# A nanobody against a DjlA N-terminal domain-containing protein

The nanobody covered a largely helical surface, partly basic and partly hydrophobic, on a co-chaperone DjlA N-terminal domain-containing protein from Planctomycetota. All structures and outcomes here were computed, and none was tested experimentally.

Target, possibly a single domain of the protein: MPQFRAMMERMLADGQIDAQEVEELRAFLYADGKIDRKEAEFLLELHRRIERVTPAFERFFYQAIKSHILTDGAIDREEVTWLRSMILADGKVDEREKKLLRELKGEAKAISPEFDQLYAECILA

Starting nanobody: QVQLVESGGGLVQAGGSLRLSCAASGYTQSIDIIGWFRQAPGKEREGVAAMDIGIGEPLYADSVKGRFTISRDKGKNTVYLQMDSLKPEDTATYYCAAMSDDHWTMNLDHWGQGTQVTVSS

This is the structural model for those sequences.
């Protein structure tokens, strides 16, 4: 936890995350080759708080979230609950989130009925 | 450029059926999802049904499941909405709409002009 706080403060210091800082985040978060739930929540908080989201950070952010969800190739009920809270936090679905969901639908090896319901709600919103 | 043209709207008694058609033309290879949205006077637009052309299966709003069926004509760029067991609450202007996938987003950026469906009690 202290290392997440220190990284958060560093990344927020100049209001944006450039391509070099994205590579620093990648090395920090993928140290064991995957992104766990705590790291995914760190990225959510960073994305929420950053003043200006660069294209490089946006790409990394969504790729990391997708990688976390697809860690074992299945999207179960617990992962859908987390996705729903992330995507519908402000009651709206944006175009990047629709793309994330479509990629998840196409790439997962096993998909729960809860995911299909979330997908329909978001595509039809 | 994509053009979407709806047809098949009209007046029908409650419990009846209608079939809407959406003909797509132009650069339709860019379309990844095509579907139907509706808007009644004084209400927000809502999604009704959609078809993911590449990877998916039909998607439905809860309010129409079991009553409406979306389908696609293989070999034509036409999507249909079969509406059965119609209710007065289904009265709305129905729009065909399409989403395209660019590198970063899914964009709902192509819309038809709409066709009126009126369900009388």
């Amino acid at each position: 936890m202290p290392q997440f706080r220190a990284m958060m403060e560093r990344m927020l210091a100049d209001g944006q995350i450039d391509a070099q800082e994205v590579e620093e985040l990648r090395a920090f978060l993928y140290a064991d080759g995957k992104i766990d739930r705590k790291e995914a929540e760190f990225l959510l908080e960073l994305h929420r708080r950053i003043e200006r989201v660069t294209p490089a950070f946006e790409r990394f952010f969504y790729q990391a979230i997708k990688s976390h969800i697809l860690t074992d190739g299945a999207i179960d009920r617990e992962e859908v609950t987390w996705l729903r809270s992330m995507i519908l936090a402000d009651g709206k679905v944006d175009e990047r989130e629709k793309k994330l969901l479509r990629e998840l639908k196409g790439e997962a090896k096993a998909i729960s009925p809860e995911f299909d319901q979330l997908y329909a709600e978001c595509i039809l919103a | 450029q994509v053009q979407l043209v709806e047809s098949g709207g009209g007046l029908v008694q409650a419990g009846g059926s209608l079939r809407l058609s959406c003909a797509a033309s132009g650069y339709t290879q860019s379309i990844d999802i095509i579907g139907w949205f509706r808007q009644a006077p004084g209400k927000e637009r809502e999604g009704v049904a959609a078809m993911d052309i590449g990877i998916g299966e039909p998607l439905y709003a809860d309010s129409v499941k079991g009553r409406f069926t979306i389908s696609r004509d293989k070999g034509k760029n036409t999507v249909y909405l079969q509406m059965d067991s119609l209710k007065p609450e289904d009265t709305a202007t129905y729009y065909c709409a399409a989403m395209s996938d660019d590198h970063w987003t899914m964009n709902l950026d192509h819309w038809g002009q709409g066709t009126q469906v009126t369900v009388s009690s």

Numbering is sequential along each chain, not by an antibody scheme. The binder's CDR3 lay along target residues E95 to R102, while CDR2 reached K105, G106 and the hydrophobic stretch from Y119 to I123. All mutations were in the binder, and the starting design was the first lead.

## 1. D52→Q/W104→K

Modelling D52→Q/W104→K suggested much poorer binding than the starting design, with no reliable pose. In CDR2, D52 had formed a salt bridge with target R102 and a hydrogen bond to Y119. In CDR3, W104 had rested against target R59 and R96. Removing an acid and adding a base plausibly suited this positive surface badly, though the effects could not be separated.

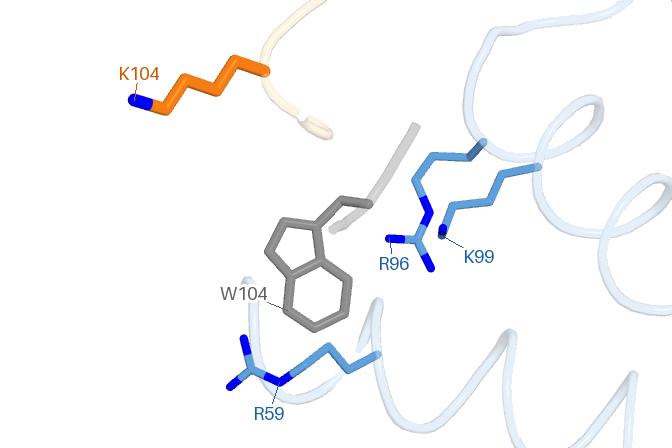
W104→K overlaid on the earlier pose near target R59, R96 and K99, with the old side chain gray, the new one orange and target residues blue. In every panel, a dashed line is a polar contact in that particular model; only those that persist from model to model count as bonds in the text.

## 2. D52→R/L59→Y

D52→R/L59→Y likely gave a far weaker binder than the current lead, and no dependable complex emerged. Arginine put a positive charge where aspartate had paired with target R102. Tyrosine added bulk where CDR2's L59 had fitted against target Y119, A120 and I123. Either could have been responsible.

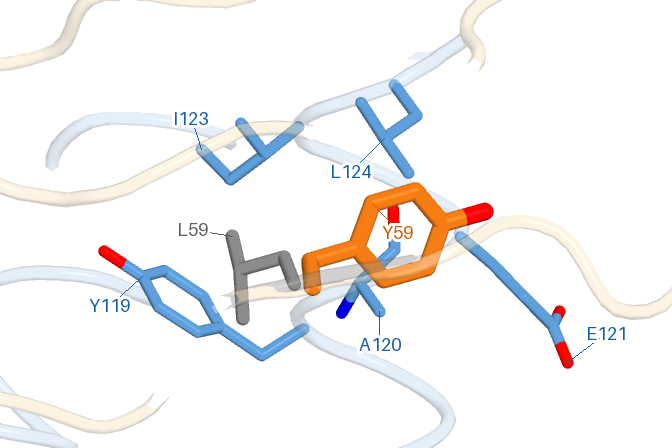
L59→Y overlaid on the earlier pose beside target Y119, A120 and I123.

## 3. D101→E

The D101→E variant was predicted to perform on par with the current lead. Like aspartate, the longer glutamate lay against target K99 and formed salt bridges from CDR3 to K99 and R102. It also approached the like-charged target E103, at no evident net cost.

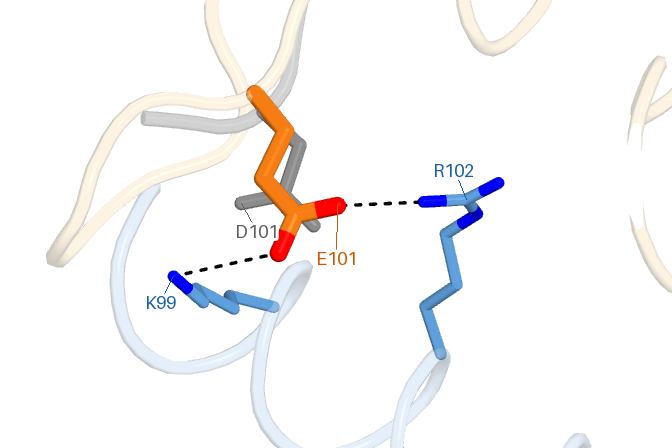
D101→E with target K99 and R102.

## 4. W104→E

W104→E probably made no real difference to affinity. Tryptophan's packing against target R59 and R96 gave way to a backbone hydrogen bond with R96. The large ring therefore seemed dispensable here, at least when replaced by an acid suited to its basic neighbours.

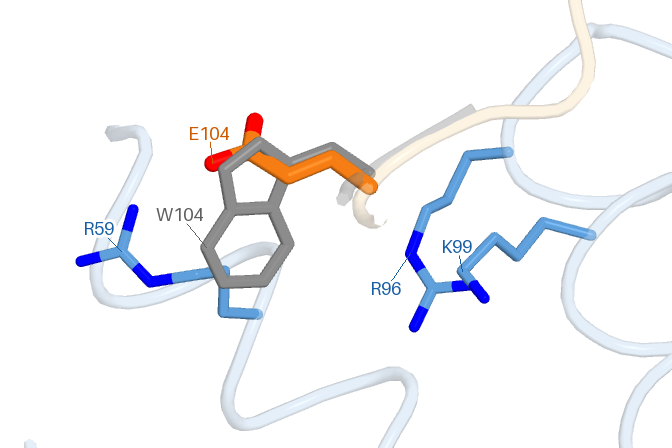
W104→E near target R59, R96 and K99.

## 5. M106→L

The computed effect of M106→L on binding was positive, and this variant became the current lead. Leucine preserved this CDR3 position's backbone-to-backbone hydrogen bond with target E95 and its packing against K98, K99 and R102. Elsewhere, binder I33 lost contact with R102, and W104 with R96. These changes did not explain the gain, though leucine may have fitted the hydrocarbon stems of the basic residues more snugly.

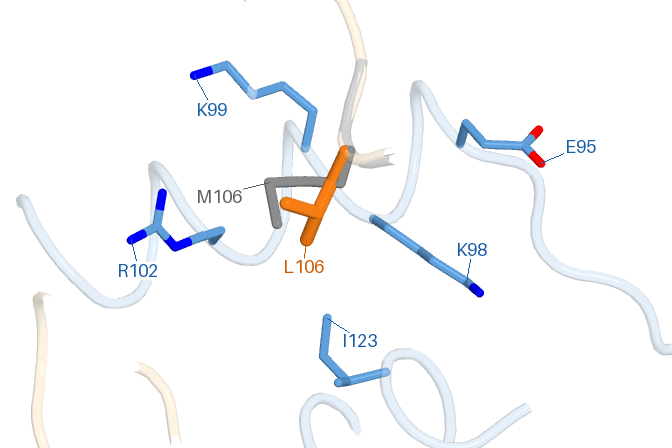
M106→L among target E95, K98, K99 and R102.

## 6. D52→F/G54→S

The D52→F/G54→S variant was expected to bind far less strongly than the current lead, and could not be placed with confidence. Phenylalanine could reproduce neither aspartate's salt bridge to target R102 nor its hydrogen bond to Y119. G54 had only grazed R102, but serine might also have constrained CDR2.

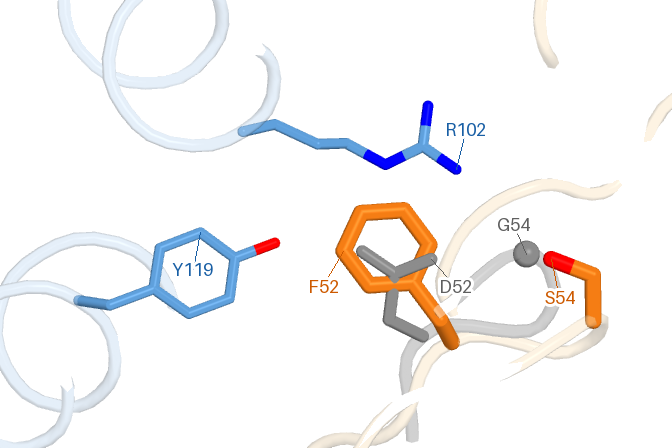
D52→F/G54→S overlaid on the earlier pose near target R102 and Y119.

## 7. I55→Q/L59→Y

Modelling I55→Q/L59→Y pointed to much poorer binding. In CDR2, I55 had leaned on target K105, whereas glutamine found no stable partner. Y59 retained target Y119 and A120 but lost I123. Although binder I33 regained R102, the hydrogen bonds from binder D52 to Y119 and binder D62 to Q117 disappeared, as did D101's salt bridge to R102. The disturbance apparently spread well beyond the mutated sites.

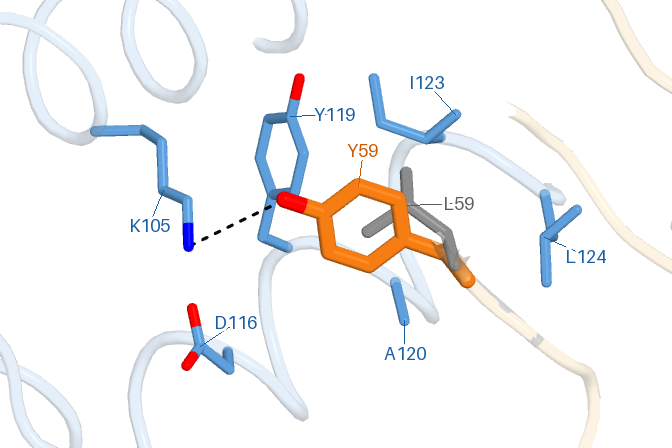
L59→Y beside target Y119, A120 and I123.

## 8. W104→E

W104→E, now in the L106 background, likely matched the current lead. Tryptophan had been resting only against target R59, and glutamate again traded packing for a backbone hydrogen bond to R96. The exchange appeared even, and W104 stayed.

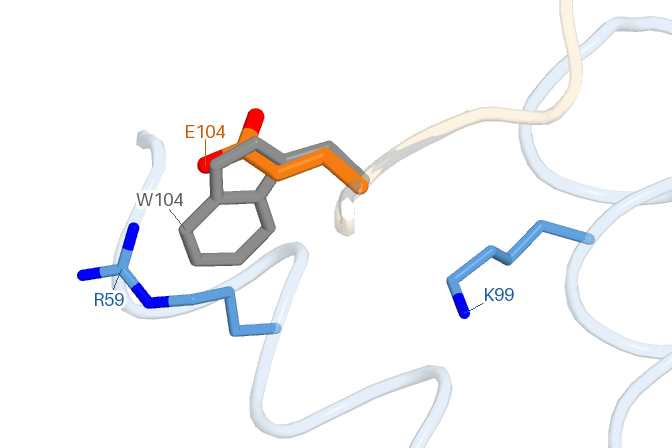
W104→E near target R59 and K99.

## 9. D32→A/M99→W

The D32→A/M99→W variant was predicted to outperform the current lead, and both mutations were carried forward. CDR1's D32, originally salt-bridged to target R102, by now only brushed it, as did alanine. In CDR3, W99 lay against target I123, as methionine had. The broader ring may have covered this hydrophobic residue better, but the contact partners were unchanged and neither mutation was tested alone.

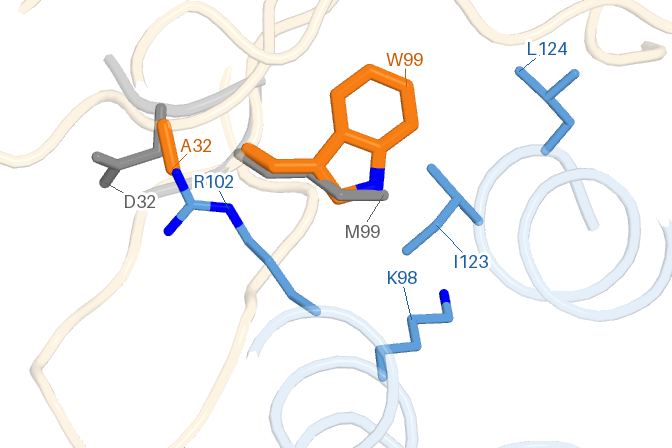
D32→A/M99→W near target K98, R102, I123 and L124.

## 10. Q29→D

Q29→D probably left affinity unchanged. Neither residue at this CDR1 position made lasting contact with the target, so the added negative charge presumably lay too far from the basic patch to help.

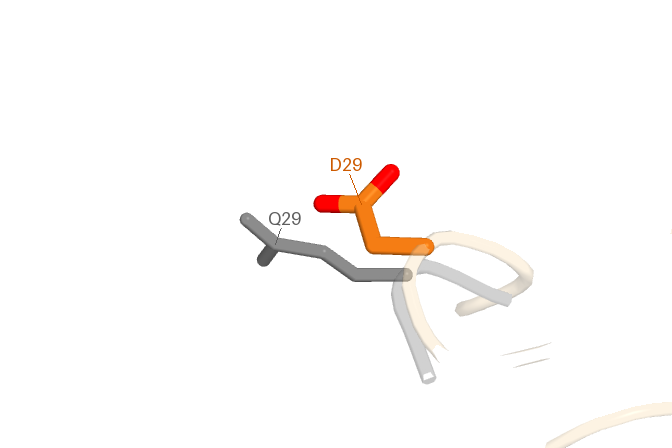
Q29→D, with no target residue close enough to be drawn.

## 11. L59→V/D101→Y

The predicted effect of L59→V/D101→Y was strongly negative. The shorter V59 kept target Y119 and A120 but exchanged I123 for L124. Y101 lay against target K99, R102 and E103 and hydrogen-bonded to E103, but could form no salt bridges. Binder A32 also settled against R102, and H103 gained a backbone hydrogen bond to K99. The new contacts apparently could not offset the lost charge pairing, the altered hydrophobic fit, or both.

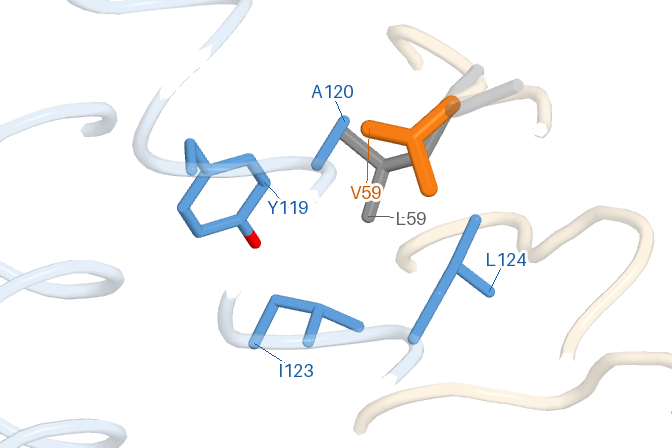
L59→V beside target Y119, A120, I123 and L124.

## 12. L59→G/L106→F

The L59→G/L106→F variant was expected to bind far more weakly than the current lead, and had no convincing pose. Glycine removed the side chain that covered target Y119, A120 and I123, while phenylalanine may have crowded K98, K99 and R102. Their separate costs remained unknown.

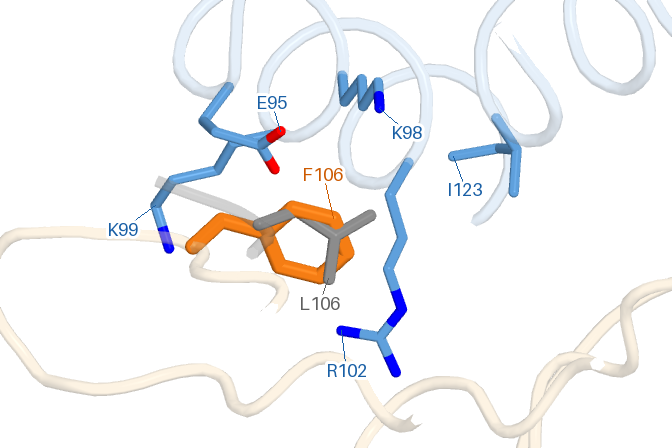
L106→F among target E95, K98, K99 and R102.

## 13. D101→E

Modelling D101→E in the A32/W99/L106 background suggested unchanged binding. The salt bridges to target K99 and R102 persisted, and binder D102 gained a backbone hydrogen bond to K99. Charge again seemed to matter more than length, and D101 was retained.

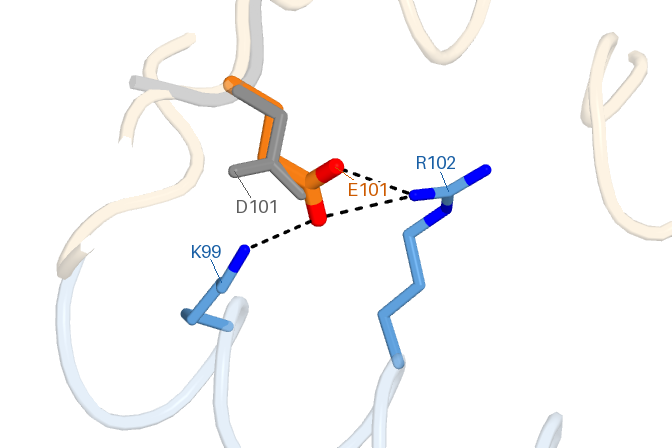
D101→E with target K99 and R102.

## 14. I33→P/L59→P

I33→P/L59→P likely gave a poorer binder than the current lead. In CDR1, position 33 shifted from target I123 to R102, while P59 kept leucine's partners and added L124. Binder D52 gained packing against R102. Binder I55 swapped its packing on K105 and G106 for contact with A110 and a backbone hydrogen bond to K105, and framework F37 lost target L124. The rigid prolines may have reshaped the loops at the expense of hydrophobic coverage.

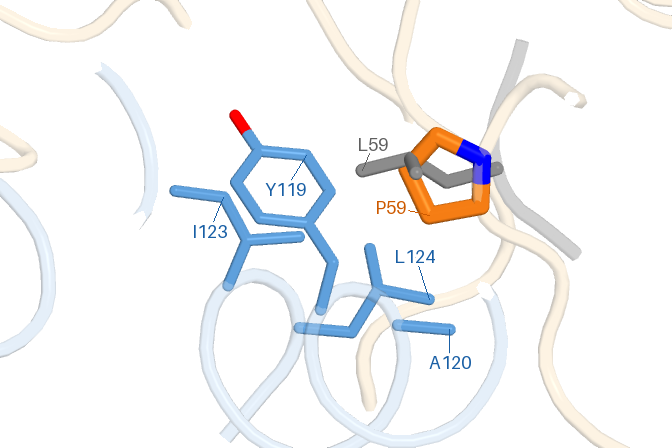
L59→P beside target Y119, A120, I123 and L124.

## 15. I33→V/D101→Y

The I33→V/D101→Y variant performed far worse than the current lead in the prediction. The smaller V33 lost target I123 and only skimmed R102, against which binder A32 now rested. Y101 again replaced salt bridges with packing on target K99, R102 and E103 and a hydrogen bond to E103. The recurrence cast suspicion on tyrosine, but both variants containing it had also lost a contact with I123.

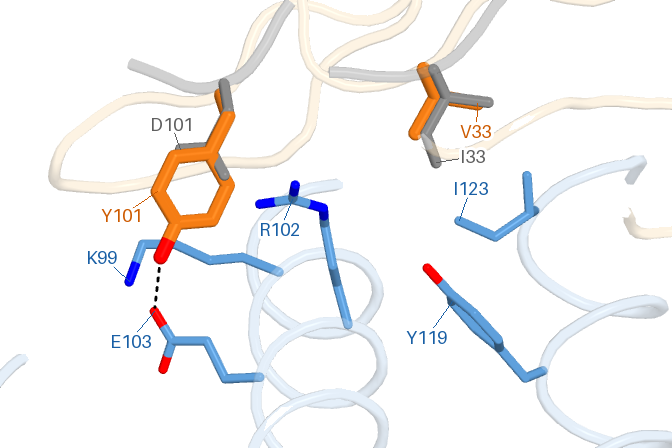
I33→V/D101→Y near target K99, R102, E103 and I123.

## 16. E57→M/L106→I

E57→M/L106→I probably brought no real change in affinity and was not adopted. CDR2's E57 had been scarcely touching target K105, whereas methionine lay against K105, D116 and Y119. I106 preserved leucine's packing and backbone bond to target E95, while binder I55 lost G106. Either both mutations were tolerated or their effects cancelled.

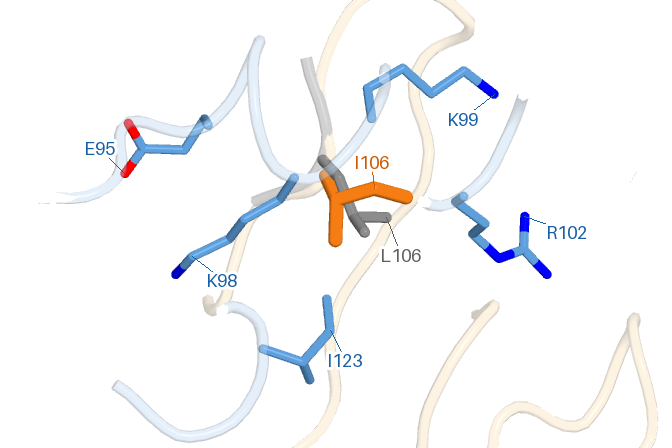
L106→I among target E95, K98, K99 and R102.

## What the target wants from a binder

The best design was D32→A/M99→W/L106 from variant 9, its L106 inherited from M106→L. It had a confidently modelled interface and was predicted to bind far better than the start.

Final nanobody: QVQLVESGGGLVQAGGSLRLSCAASGYTQSIAIIGWFRQAPGKEREGVAAMDIGIGEPLYADSVKGRFTISRDKGKNTVYLQMDSLKPEDTATYYCAAWSDDHWTLNLDHWGQGTQVTVSS

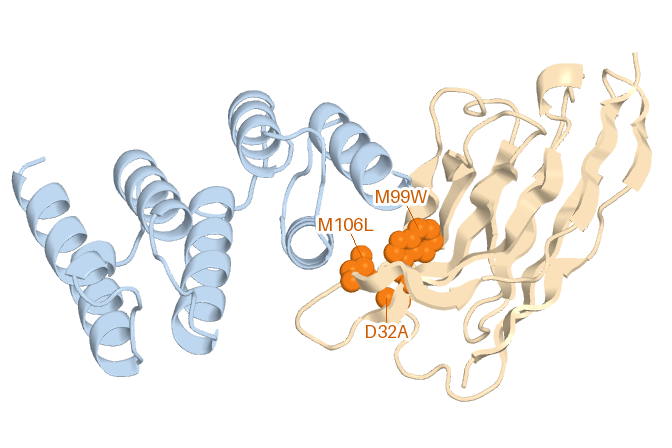
The final complex, with the target pale blue, the binder pale orange and side chains that differ from the start as orange spheres.

The predictions favored acids placed directly against the basic patch: binder D52 at target R102 and Y119, and aspartate or glutamate at binder position 101 against K99 and R102. Beside them, position 106 bonded through its backbone to target E95 and suited a branched aliphatic side chain, with leucine the only single mutation predicted to help.

They also favored hydrophobic cover, with binder I33, L59 and W99 around target I123, F37 on L124, and I55 on K105 and G106. Binder W104 finally rested against target E58, R59, Y62 and R96, although glutamate had served equally in earlier leads.

The changes to avoid were removing the charge at 52 or 101 and replacing I33 or L59 with the smaller, aromatic or proline residues tried. Every such variant fared worse in the predictions, but each carried a second mutation, so the blame at any one position remained an inference.